# Mutating a nanobody against Spore-associated protein A

The target is Spore-associated protein A from *Streptomyces*.

Target sequence: MLGGVIAMAPTASAATQYGCPGKKIASYSVTERNEGFNLSNVYLYYDGATGKNCVVNRRTGLGEFGTRARLEVHLWAVGGQSASDVGNFAEQAGPISISAPGRCIRVKAVVHTVSGYYGDLEFGGFCG

Starting nanobody, numbered sequentially along the chain: EVQLVESGGGLVQAGGSLRLSCVASGITLSDRVLAWYRQPPGNERDWVATIYGRETAYADSVKGRFTVSRDNAKNTLYLQMNSLEPEDTATYYCWDKRSDIWGQGTLVTVSS

Here is the predicted structure of the unmutated complex.
């Protein structure tokens, strides 16, 4: 008896990217506050198997990838769980994950560079 | 029963445009997290764009060229694809987060 996987039910990507399981559902740039260039990318993943949201904040080359400076990512469900990763990181803050069934999430990201650049970003929604 | 049906794929030359549609039945698309993914031949499925309310997000590879939108009256999700490149060749799928239901896919082939 063959496992009757004839229908193209897309298998959710089992791959973990940057430490986040599930599939990417959003990407936003954290831009430098004065000049507007991209310091980091914030990636949001959703894992249908666990119902968890996972986020990373990952430096770009202009965000001095590979050079340790303050980097933050914060993730919380409105009225629910929260997680944060804050430190002097060369590549990324996170991964961090929370479960938010039936709730909306918020993400905050902060980027500093050794050169003195700064950016932050807050976004939310993705309810349910 | 929830169903999502993609259409609008086809063969197009580089630089061209296509608009993909994803028609839903069994659900109303308003107030949902909806997304487009694509699976290039022989590769894993990649995220393309997401819409929730008036918020949109795009993969870097498609920013400025692709636009996701929703027409609630027609219960249809759209992906407008401009300035197509051969690297955009893939089967395109729509996805509804709440139901975790995928469409069957529509093939887009971009020739050089």
């Amino acid at each position: 008896m063959l496992g009757g996987v004839i229908a193209m039910a897309p298998t959710a990507s089992a791959a973990t990217q940057y430490g986040c399981p599930g599939k990417k559902i959003a990407s936003y740039s954290v831009t430098e506050r004065n000049e507007g260039f991209n310091l980091s990318n914030v990636y949001l993943y959703y894992d249908g198997a666990t119902g968890k949201n996972c986020v990373v904040n990952r430096r770009t080359g202009l965000g001095e990838f590979g050079t340790r400076a303050r980097l933050e990512v914060h993730l919380w469900a409105v009225g629910g769980q929260s997680a944060s990763d804050v430190g002097n990181f060369a590549e990324q803050a996170g991964p961090i994950s929370i479960s938010a069934p039936g709730r909306c999430i918020r993400v905050k990201a902060v980027v500093h560079t050794v050169s003195g650049y700064y950016g932050d970003l807050e976004f939310g929604g993705f309810c349910g | 029963e929830v169903q999502l049906v993609e259409s609008g794929g086809g063969l197009v030359q580089a630089g061209g445009s296509l608009r993909l549609s994803c028609v839903a039945s069994g659900i109303t698309l308003s107030d949902r997290v909806l997304a487009w993914y694509r699976q290039p031949p022989g590769n894993e499925r990649d995220w393309v764009a997401t819409i929730y309310g008036r918020e949109t997000a795009y993969a870097d590879s498609v920013k400025g060229r692709f636009t996701v939108s929703r027409d609630n009256a027609k219960n249809t999700l759209y992906l407008q694809m401009n300035s197509l490149e051969p690297e955009d060749t893939a089967t395109y799928y729509c996805w509804d987060k709440r139901s975790d239901i995928w469409g069957q896919g529509t093939l887009v082939t971009v020739s050089s």

All structures and effects described here are computed predictions, and none has been checked by experiment.

## Trial 1: Lys97→Ala

The predicted effect of Lys97→Ala is strongly negative relative to the starting design, which serves as the reference until a variant betters it. In the binder's CDR3, Lys97 lies against target Tyr46 and hydrogen-bonds to the backbone of target Gly128. With alanine, no reliable complex emerges, probably because a methyl group is too short to reach either partner.

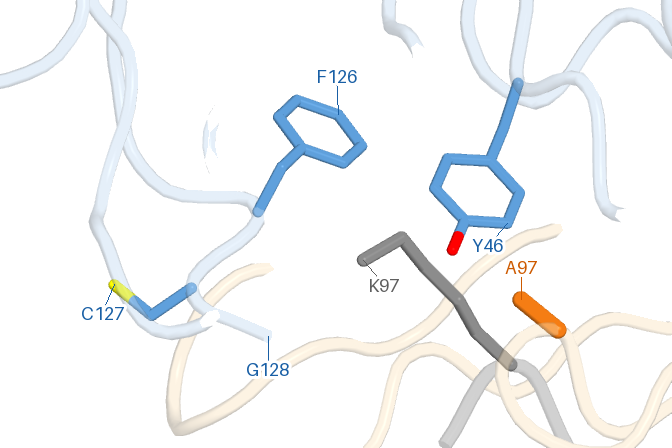
Lys97→Ala, with the old side chain in gray, the new one in orange, and target Tyr46, Phe126, Cys127 and Gly128 in blue. Each close-up shows one of several predicted models, with close polar atoms joined by dashes; a bond that most other predictions lack is treated as absent in the text.

## Trial 2: Tyr52→His + Lys97→Tyr

Tyr52→His + Lys97→Tyr has a positive predicted effect and becomes the reference. In CDR2, Tyr52 rests against target Gly125 and Cys127, whereas His52 meets target Phe126 and hydrogen-bonds to Tyr28. Binder Tyr97 keeps the contact with target Tyr46, touches Gly128 without the former hydrogen bond, and adds packing against Ile25 and a hydrogen bond to Asn53.

A ring with a polar tip plausibly suits this partly hydrophobic patch, but the gain cannot be assigned to either mutation alone.

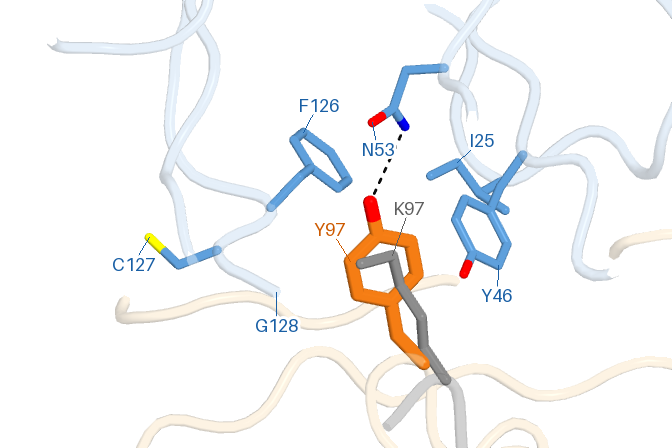
Lys97→Tyr among target Ile25, Tyr46, Asn53 and Gly128.

## Trial 3: Thr50→Trp

For Thr50→Trp, the predicted effect is strongly negative. Thr50, in CDR2, hydrogen-bonds to the backbone of Ile25 in a target strand. The variant cannot be placed on the target with confidence. Tryptophan removes the hydroxyl, and its bulk probably keeps the strand from approaching closely.

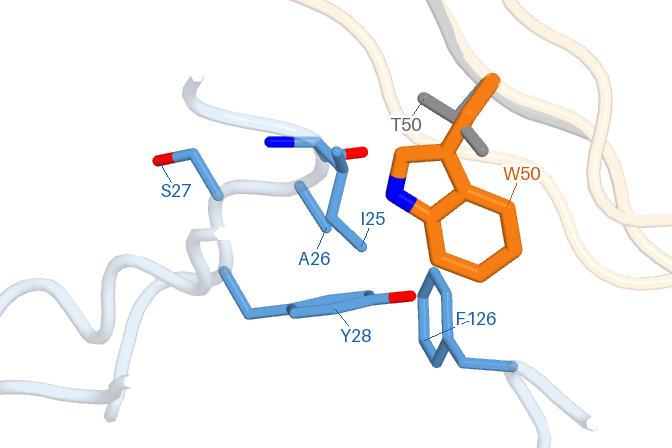
Thr50→Trp laid onto the reference pose, near target Ile25, Ala26, Ser27, Tyr28 and Phe126.

## Trial 4: Thr56→Ser + Asp100→Gly

The predicted effect of Thr56→Ser + Asp100→Gly is about neutral, so the reference stands. Thr56 in CDR2 only grazes target Tyr28, while Asp100 in CDR3 forms a salt bridge with target Lys23. Neither replacement makes a lasting contact. Either both mutations matter little, or one offsets the other.

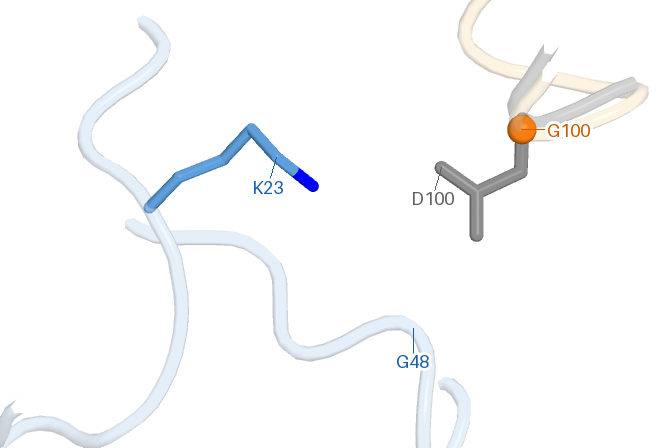
Asp100→Gly beside target Lys23 and Gly48.

## Trial 5: Tyr97→Asp + Arg98→Tyr

Together, Tyr97→Asp + Arg98→Tyr have a large negative predicted effect. Binder Tyr97 contacts target Ile25, Tyr46, Asn53 and Gly128, while its neighbour Arg98 merely brushes Gly128. The variant has no convincing bound arrangement. A short, charged aspartate seems a poor substitute for a ring against nonpolar side chains, although losing the arginine may also contribute.

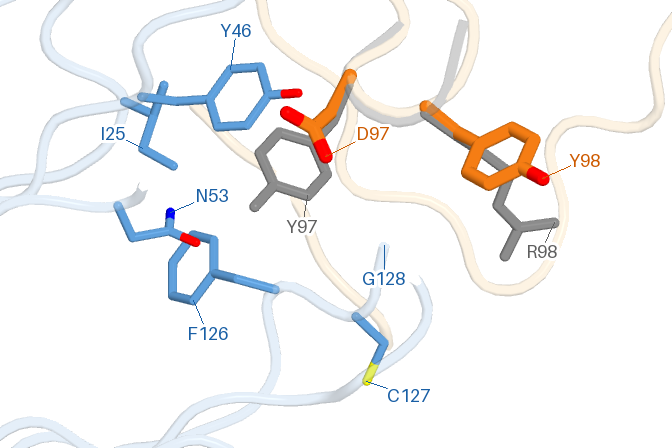
Tyr97→Asp + Arg98→Tyr superimposed on the reference pose, with target Ile25, Tyr46, Asn53 and Gly128.

## Trial 6: Thr50→Lys + Ala57→Trp

Thr50→Lys + Ala57→Trp is predicted to have a strongly negative effect. In the reference, binder Thr50 bonds to the backbone of target Ile25, and Ala57, also in CDR2, sits against target Ala26 and Tyr28. Enlarging both leaves no dependable model of the complex. Crowding along the target strand is a reasonable inference, but either mutation could be responsible.

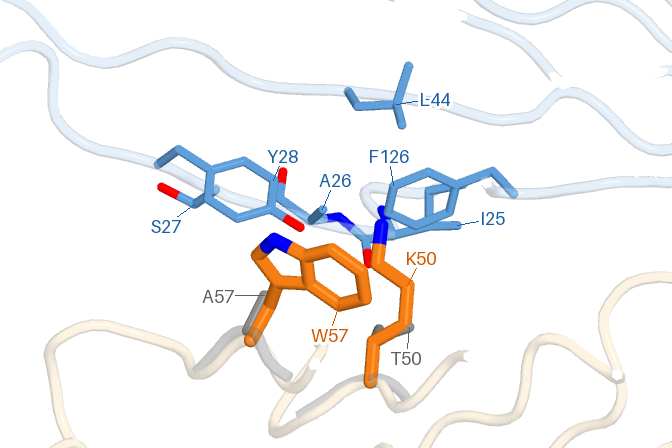
Thr50→Lys + Ala57→Trp laid onto the reference pose, alongside target Ile25, Ala26, Ser27 and Tyr28.

## Trial 7: Thr56→Ser

On its own, Thr56→Ser has a positive predicted effect and is carried into the reference. Threonine scarcely reaches target Tyr28 and serine has no consistent partner, so the contacts do not explain the gain.

The result does clarify trial 4. That variant differs from this one only by Asp100→Gly, which appears to cancel the benefit, perhaps by removing the salt bridge.

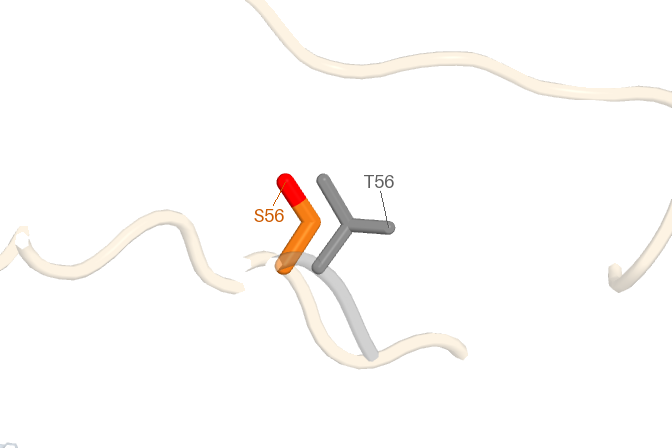
Thr56→Ser, with no target residue near enough to be drawn.

## Trial 8: Asp100→Tyr

The predicted effect of Asp100→Tyr is strongly negative. Tyrosine cannot replace the aspartate's charge pairing with target Lys23, and the binder's placement becomes uncertain. Glycine also removes the charge, apparently at a smaller cost, so the bulky ring probably adds a penalty of its own.

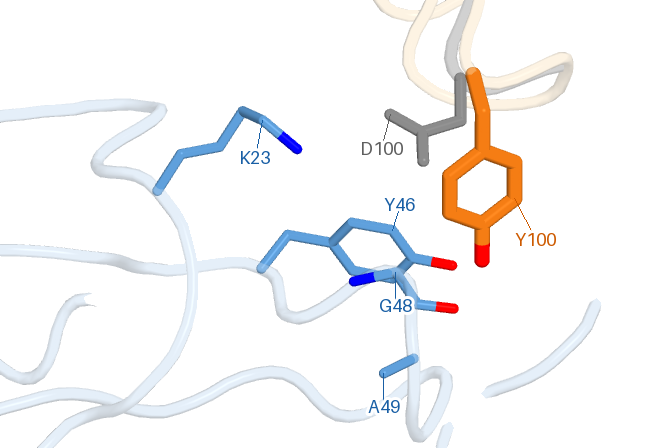
Asp100→Tyr overlaid on the reference pose, near target Lys23, Tyr46, Gly48 and Ala49.

## Trial 9: Arg98→Phe

Arg98→Phe produces a large negative predicted effect. In CDR3, Arg98 makes only glancing contact with target Gly128, whereas phenylalanine settles against that residue. Closer contact thus accompanies a poorer design. Arginine may help through its charge or its influence on the loop, but the contacts themselves give no explanation.

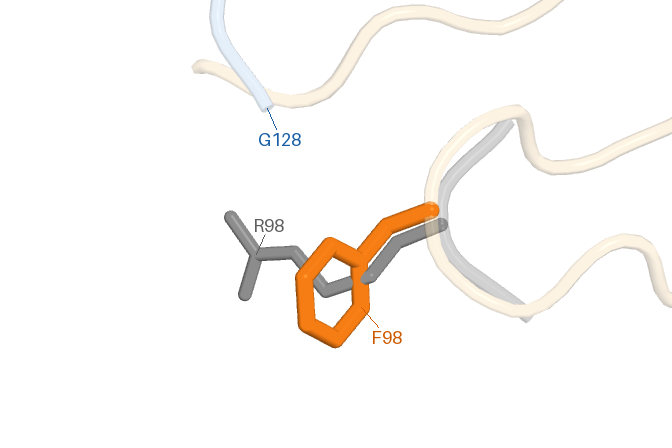
Arg98→Phe next to target Gly128.

## Trial 10: Ala57→Leu

With Ala57→Leu the predicted effect is positive, and this variant becomes the reference. Leucine lies against the same target residues as alanine, Ala26 and Tyr28, and its larger hydrophobic side chain probably covers them more fully.

The surroundings also adjust. Binder Glu55 now rests against target Tyr28 and hydrogen-bonds to it, while binder His52 gives up its bond to Tyr28 and gains contact with target Gly125. Binder Tyr97 loses its packing against target Gly128. Part of the benefit may come from this rearrangement.

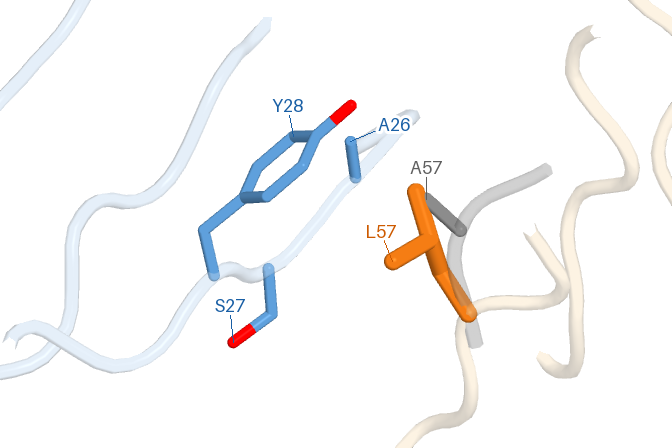
Ala57→Leu beside target Ala26, Ser27 and Tyr28.

## Trial 11: Thr50→Ile + Tyr97→His

The pair Thr50→Ile + Tyr97→His has a strongly negative predicted effect. In the current reference, binder Tyr97 packs against target Ile25, Tyr46, Phe126 and Cys127, and hydrogen-bonds to Asn53 and the Phe126 backbone. Histidine may be too short to span these partners. Isoleucine is branched like binder Thr50 but lacks a hydroxyl to offer the target's Ile25 backbone. No reliable complex is obtained, and the two losses cannot be separated.

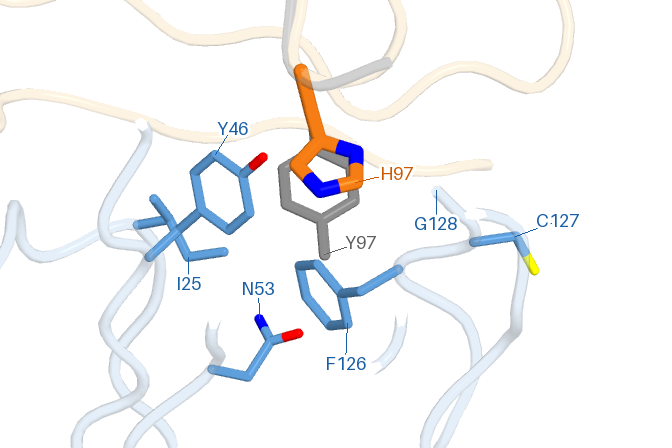
Tyr97→His laid onto the reference pose, among target Ile25, Tyr46, Asn53, Phe126 and Cys127.

## Trial 12: Tyr97→Asp + Asp100→Ser

For Tyr97→Asp + Asp100→Ser, the predicted effect is large and negative. CDR3 gives up both the ring that lies against target Ile25 and Tyr46 and the salt bridge to target Lys23, and no clear binding mode remains. This agrees with trial 5 in suggesting that aspartate suits position 97 poorly, though neither trial isolates it.

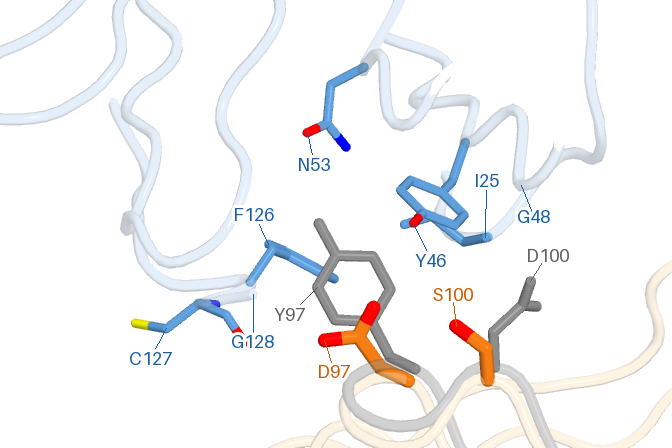
Tyr97→Asp + Asp100→Ser superimposed on the reference pose, with target Ile25, Tyr46, Gly48, Asn53 and Phe126.

## Trial 13: Arg98→His

Arg98→His has a strongly negative predicted effect. Arginine only skims target Cys127 and Gly128. Histidine forms a hydrogen bond to the Cys127 backbone, but binder Tyr97 loses its packing against that same residue. The new bond may therefore come at the expense of a more useful neighbouring contact, although this does not account for the phenylalanine result.

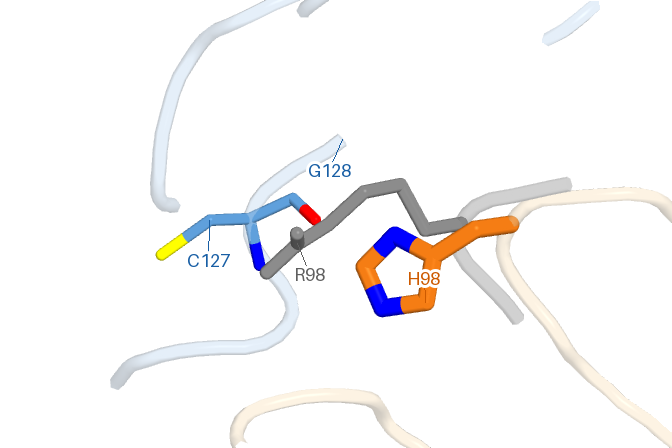
Arg98→His beside target Cys127 and Gly128.

## Trial 14: His52→Pro + Leu57→Ala

The predicted effect of His52→Pro + Leu57→Ala is strongly negative. Proline still touches target Phe126, but lacks histidine's hydrogen bond to that backbone and its contact with target Gly125. Alanine retains leucine's partners, target Ala26 and Tyr28. Elsewhere, binder Glu55 bonds to Tyr28 through its backbone in place of its side chain, and binder Tyr97 loses its bond to Phe126.

Undoing trial 10 probably explains part of the decline, and the lost bonds to the target's Phe126 backbone may add to it.

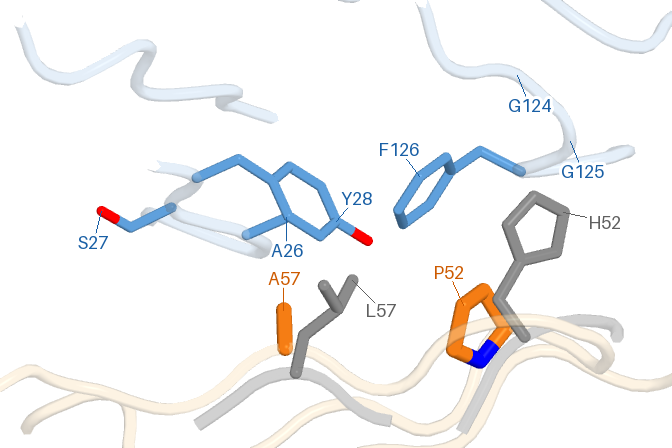
His52→Pro + Leu57→Ala with target Ala26, Tyr28, Gly125 and Phe126.

## Trial 15: Arg98→Gly

For Arg98→Gly the predicted effect is negative. Arginine's marginal contacts with target Cys127 and Gly128 disappear, which seems too little to explain the result. Removing the side chain costs less than substituting phenylalanine or histidine. One reading that fits all three is that arginine helps indirectly, while a ring here also disturbs CDR3.

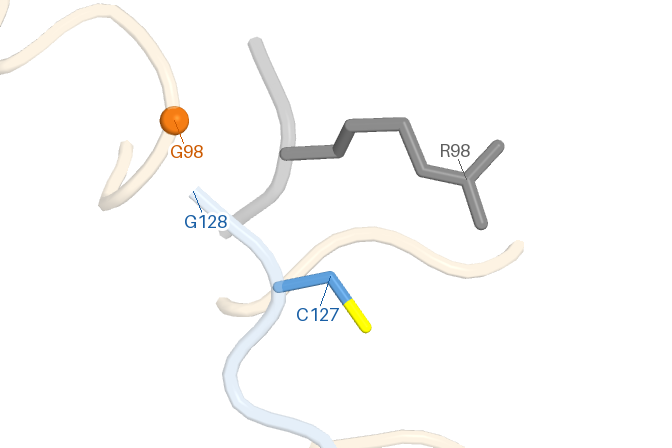
Arg98→Gly near target Cys127 and Gly128.

## Trial 16: Glu55→Ile

Glu55→Ile carries a large negative predicted effect. The CDR2 glutamate both lies against target Tyr28 and hydrogen-bonds to it, whereas isoleucine makes no persistent target contact. Binder His52 also loses its bond to the backbone of target Phe126. A flexible hydrogen-bond acceptor seems to suit the tyrosine hydroxyl, and it may help hold the rest of CDR2 in place.

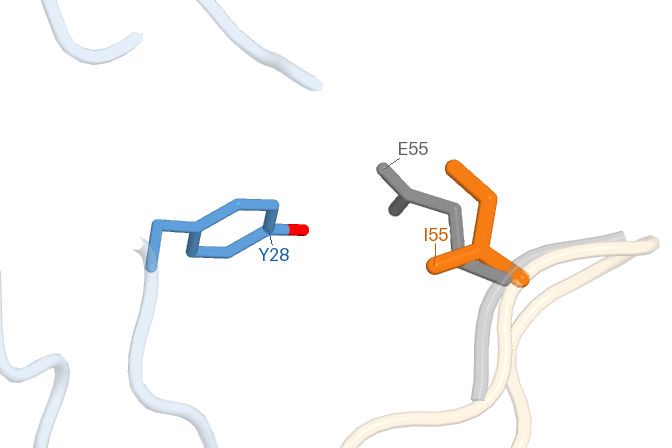
Glu55→Ile with target Tyr28.

## Trial 17: Glu55→Thr + Tyr97→Val

When Glu55→Thr + Tyr97→Val are combined, the predicted effect is strongly negative. The variant finds no well-defined position on the target. Threonine may fall short of the glutamate's partner, target Tyr28, and valine has neither tyrosine's broad ring nor a polar group for target Asn53. The share due to each mutation is unknown.

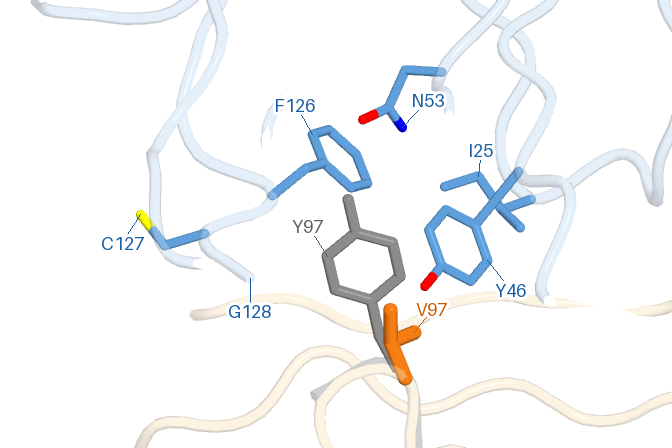
Tyr97→Val overlaid on the reference pose, among target Ile25, Tyr46, Asn53, Phe126 and Cys127.

## Trial 18: Trp95→Tyr

Trp95→Tyr is predicted to have a strongly negative effect. In CDR3, Trp95 lies across target Lys23, Ile25 and Tyr46. With tyrosine, the complex can no longer be modelled reliably. Aromatic character alone seems insufficient, and the patch probably needs the size and shape of the indole ring.

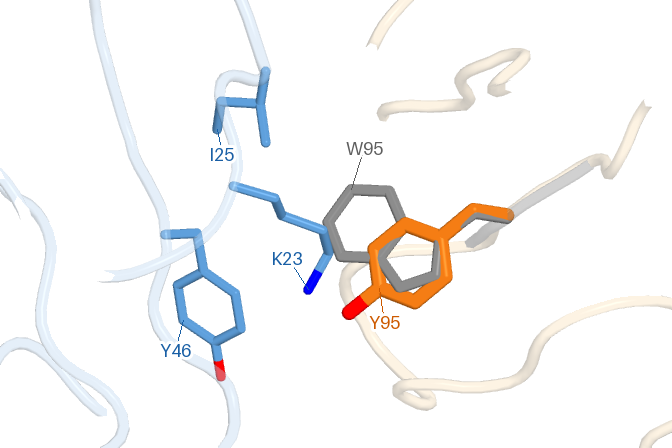
Trp95→Tyr laid onto the reference pose, beside target Lys23, Ile25 and Tyr46.

## The final design

The best design is the reference established in trial 10, which carries Tyr52→His + Thr56→Ser + Ala57→Leu + Lys97→Tyr. Relative to the start, the combined predicted effect is strongly positive, and the interface is modelled with confidence.

Final sequence: EVQLVESGGGLVQAGGSLRLSCVASGITLSDRVLAWYRQPPGNERDWVATIHGRESLYADSVKGRFTVSRDNAKNTLYLQMNSLEPEDTATYYCWDYRSDIWGQGTLVTVSS

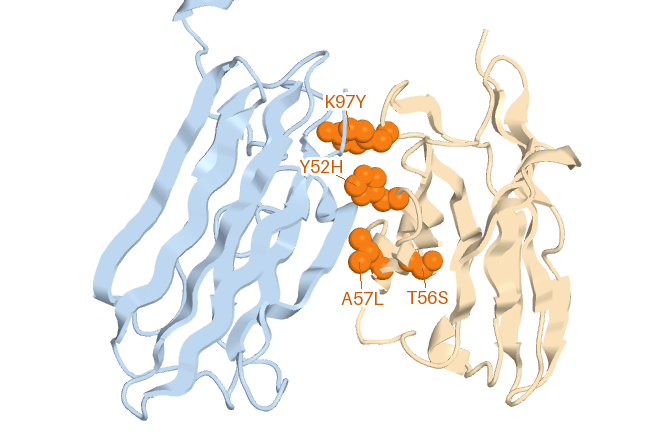
The whole final complex, with the target in pale blue, the binder in pale orange, and side chains that differ from the start as orange spheres.

## What this target wants from a binder

The predictions favor a binder that engages both the target strand from Lys23 to Tyr28 and the target's terminal loop from Gly125 to Gly128. Binder framework residues Tyr37, Trp47 and Trp102 line the strand, and Val33 in CDR1 meets target Phe126, although no trial tests these positions.

In CDR3, the favored side chains are large aromatics over target Ile25 and Tyr46: tryptophan at 95 and tyrosine at 97, which also hydrogen-bonds to target Asn53. Aspartate at 100 complements target Lys23, and arginine is preferred at 98 despite making little contact.

In CDR2, the predictions favor a small hydroxyl-bearing residue at 50 for the target's Ile25 backbone, glutamate at 55 to bond with target Tyr28, and hydrophobic leucine at 57 over target Ala26 and Tyr28. Histidine at 52 bonds to the target's Phe126 backbone, though its benefit is never isolated. Serine is preferred to threonine at 56 for reasons the contacts do not reveal.

The same predictions argue against bulk at binder position 50, rings at 98 or 100, smaller side chains at 95 or 97, and a nonpolar residue at 55, although some of this evidence comes from paired mutations. They also show that an added contact does not by itself make a better design.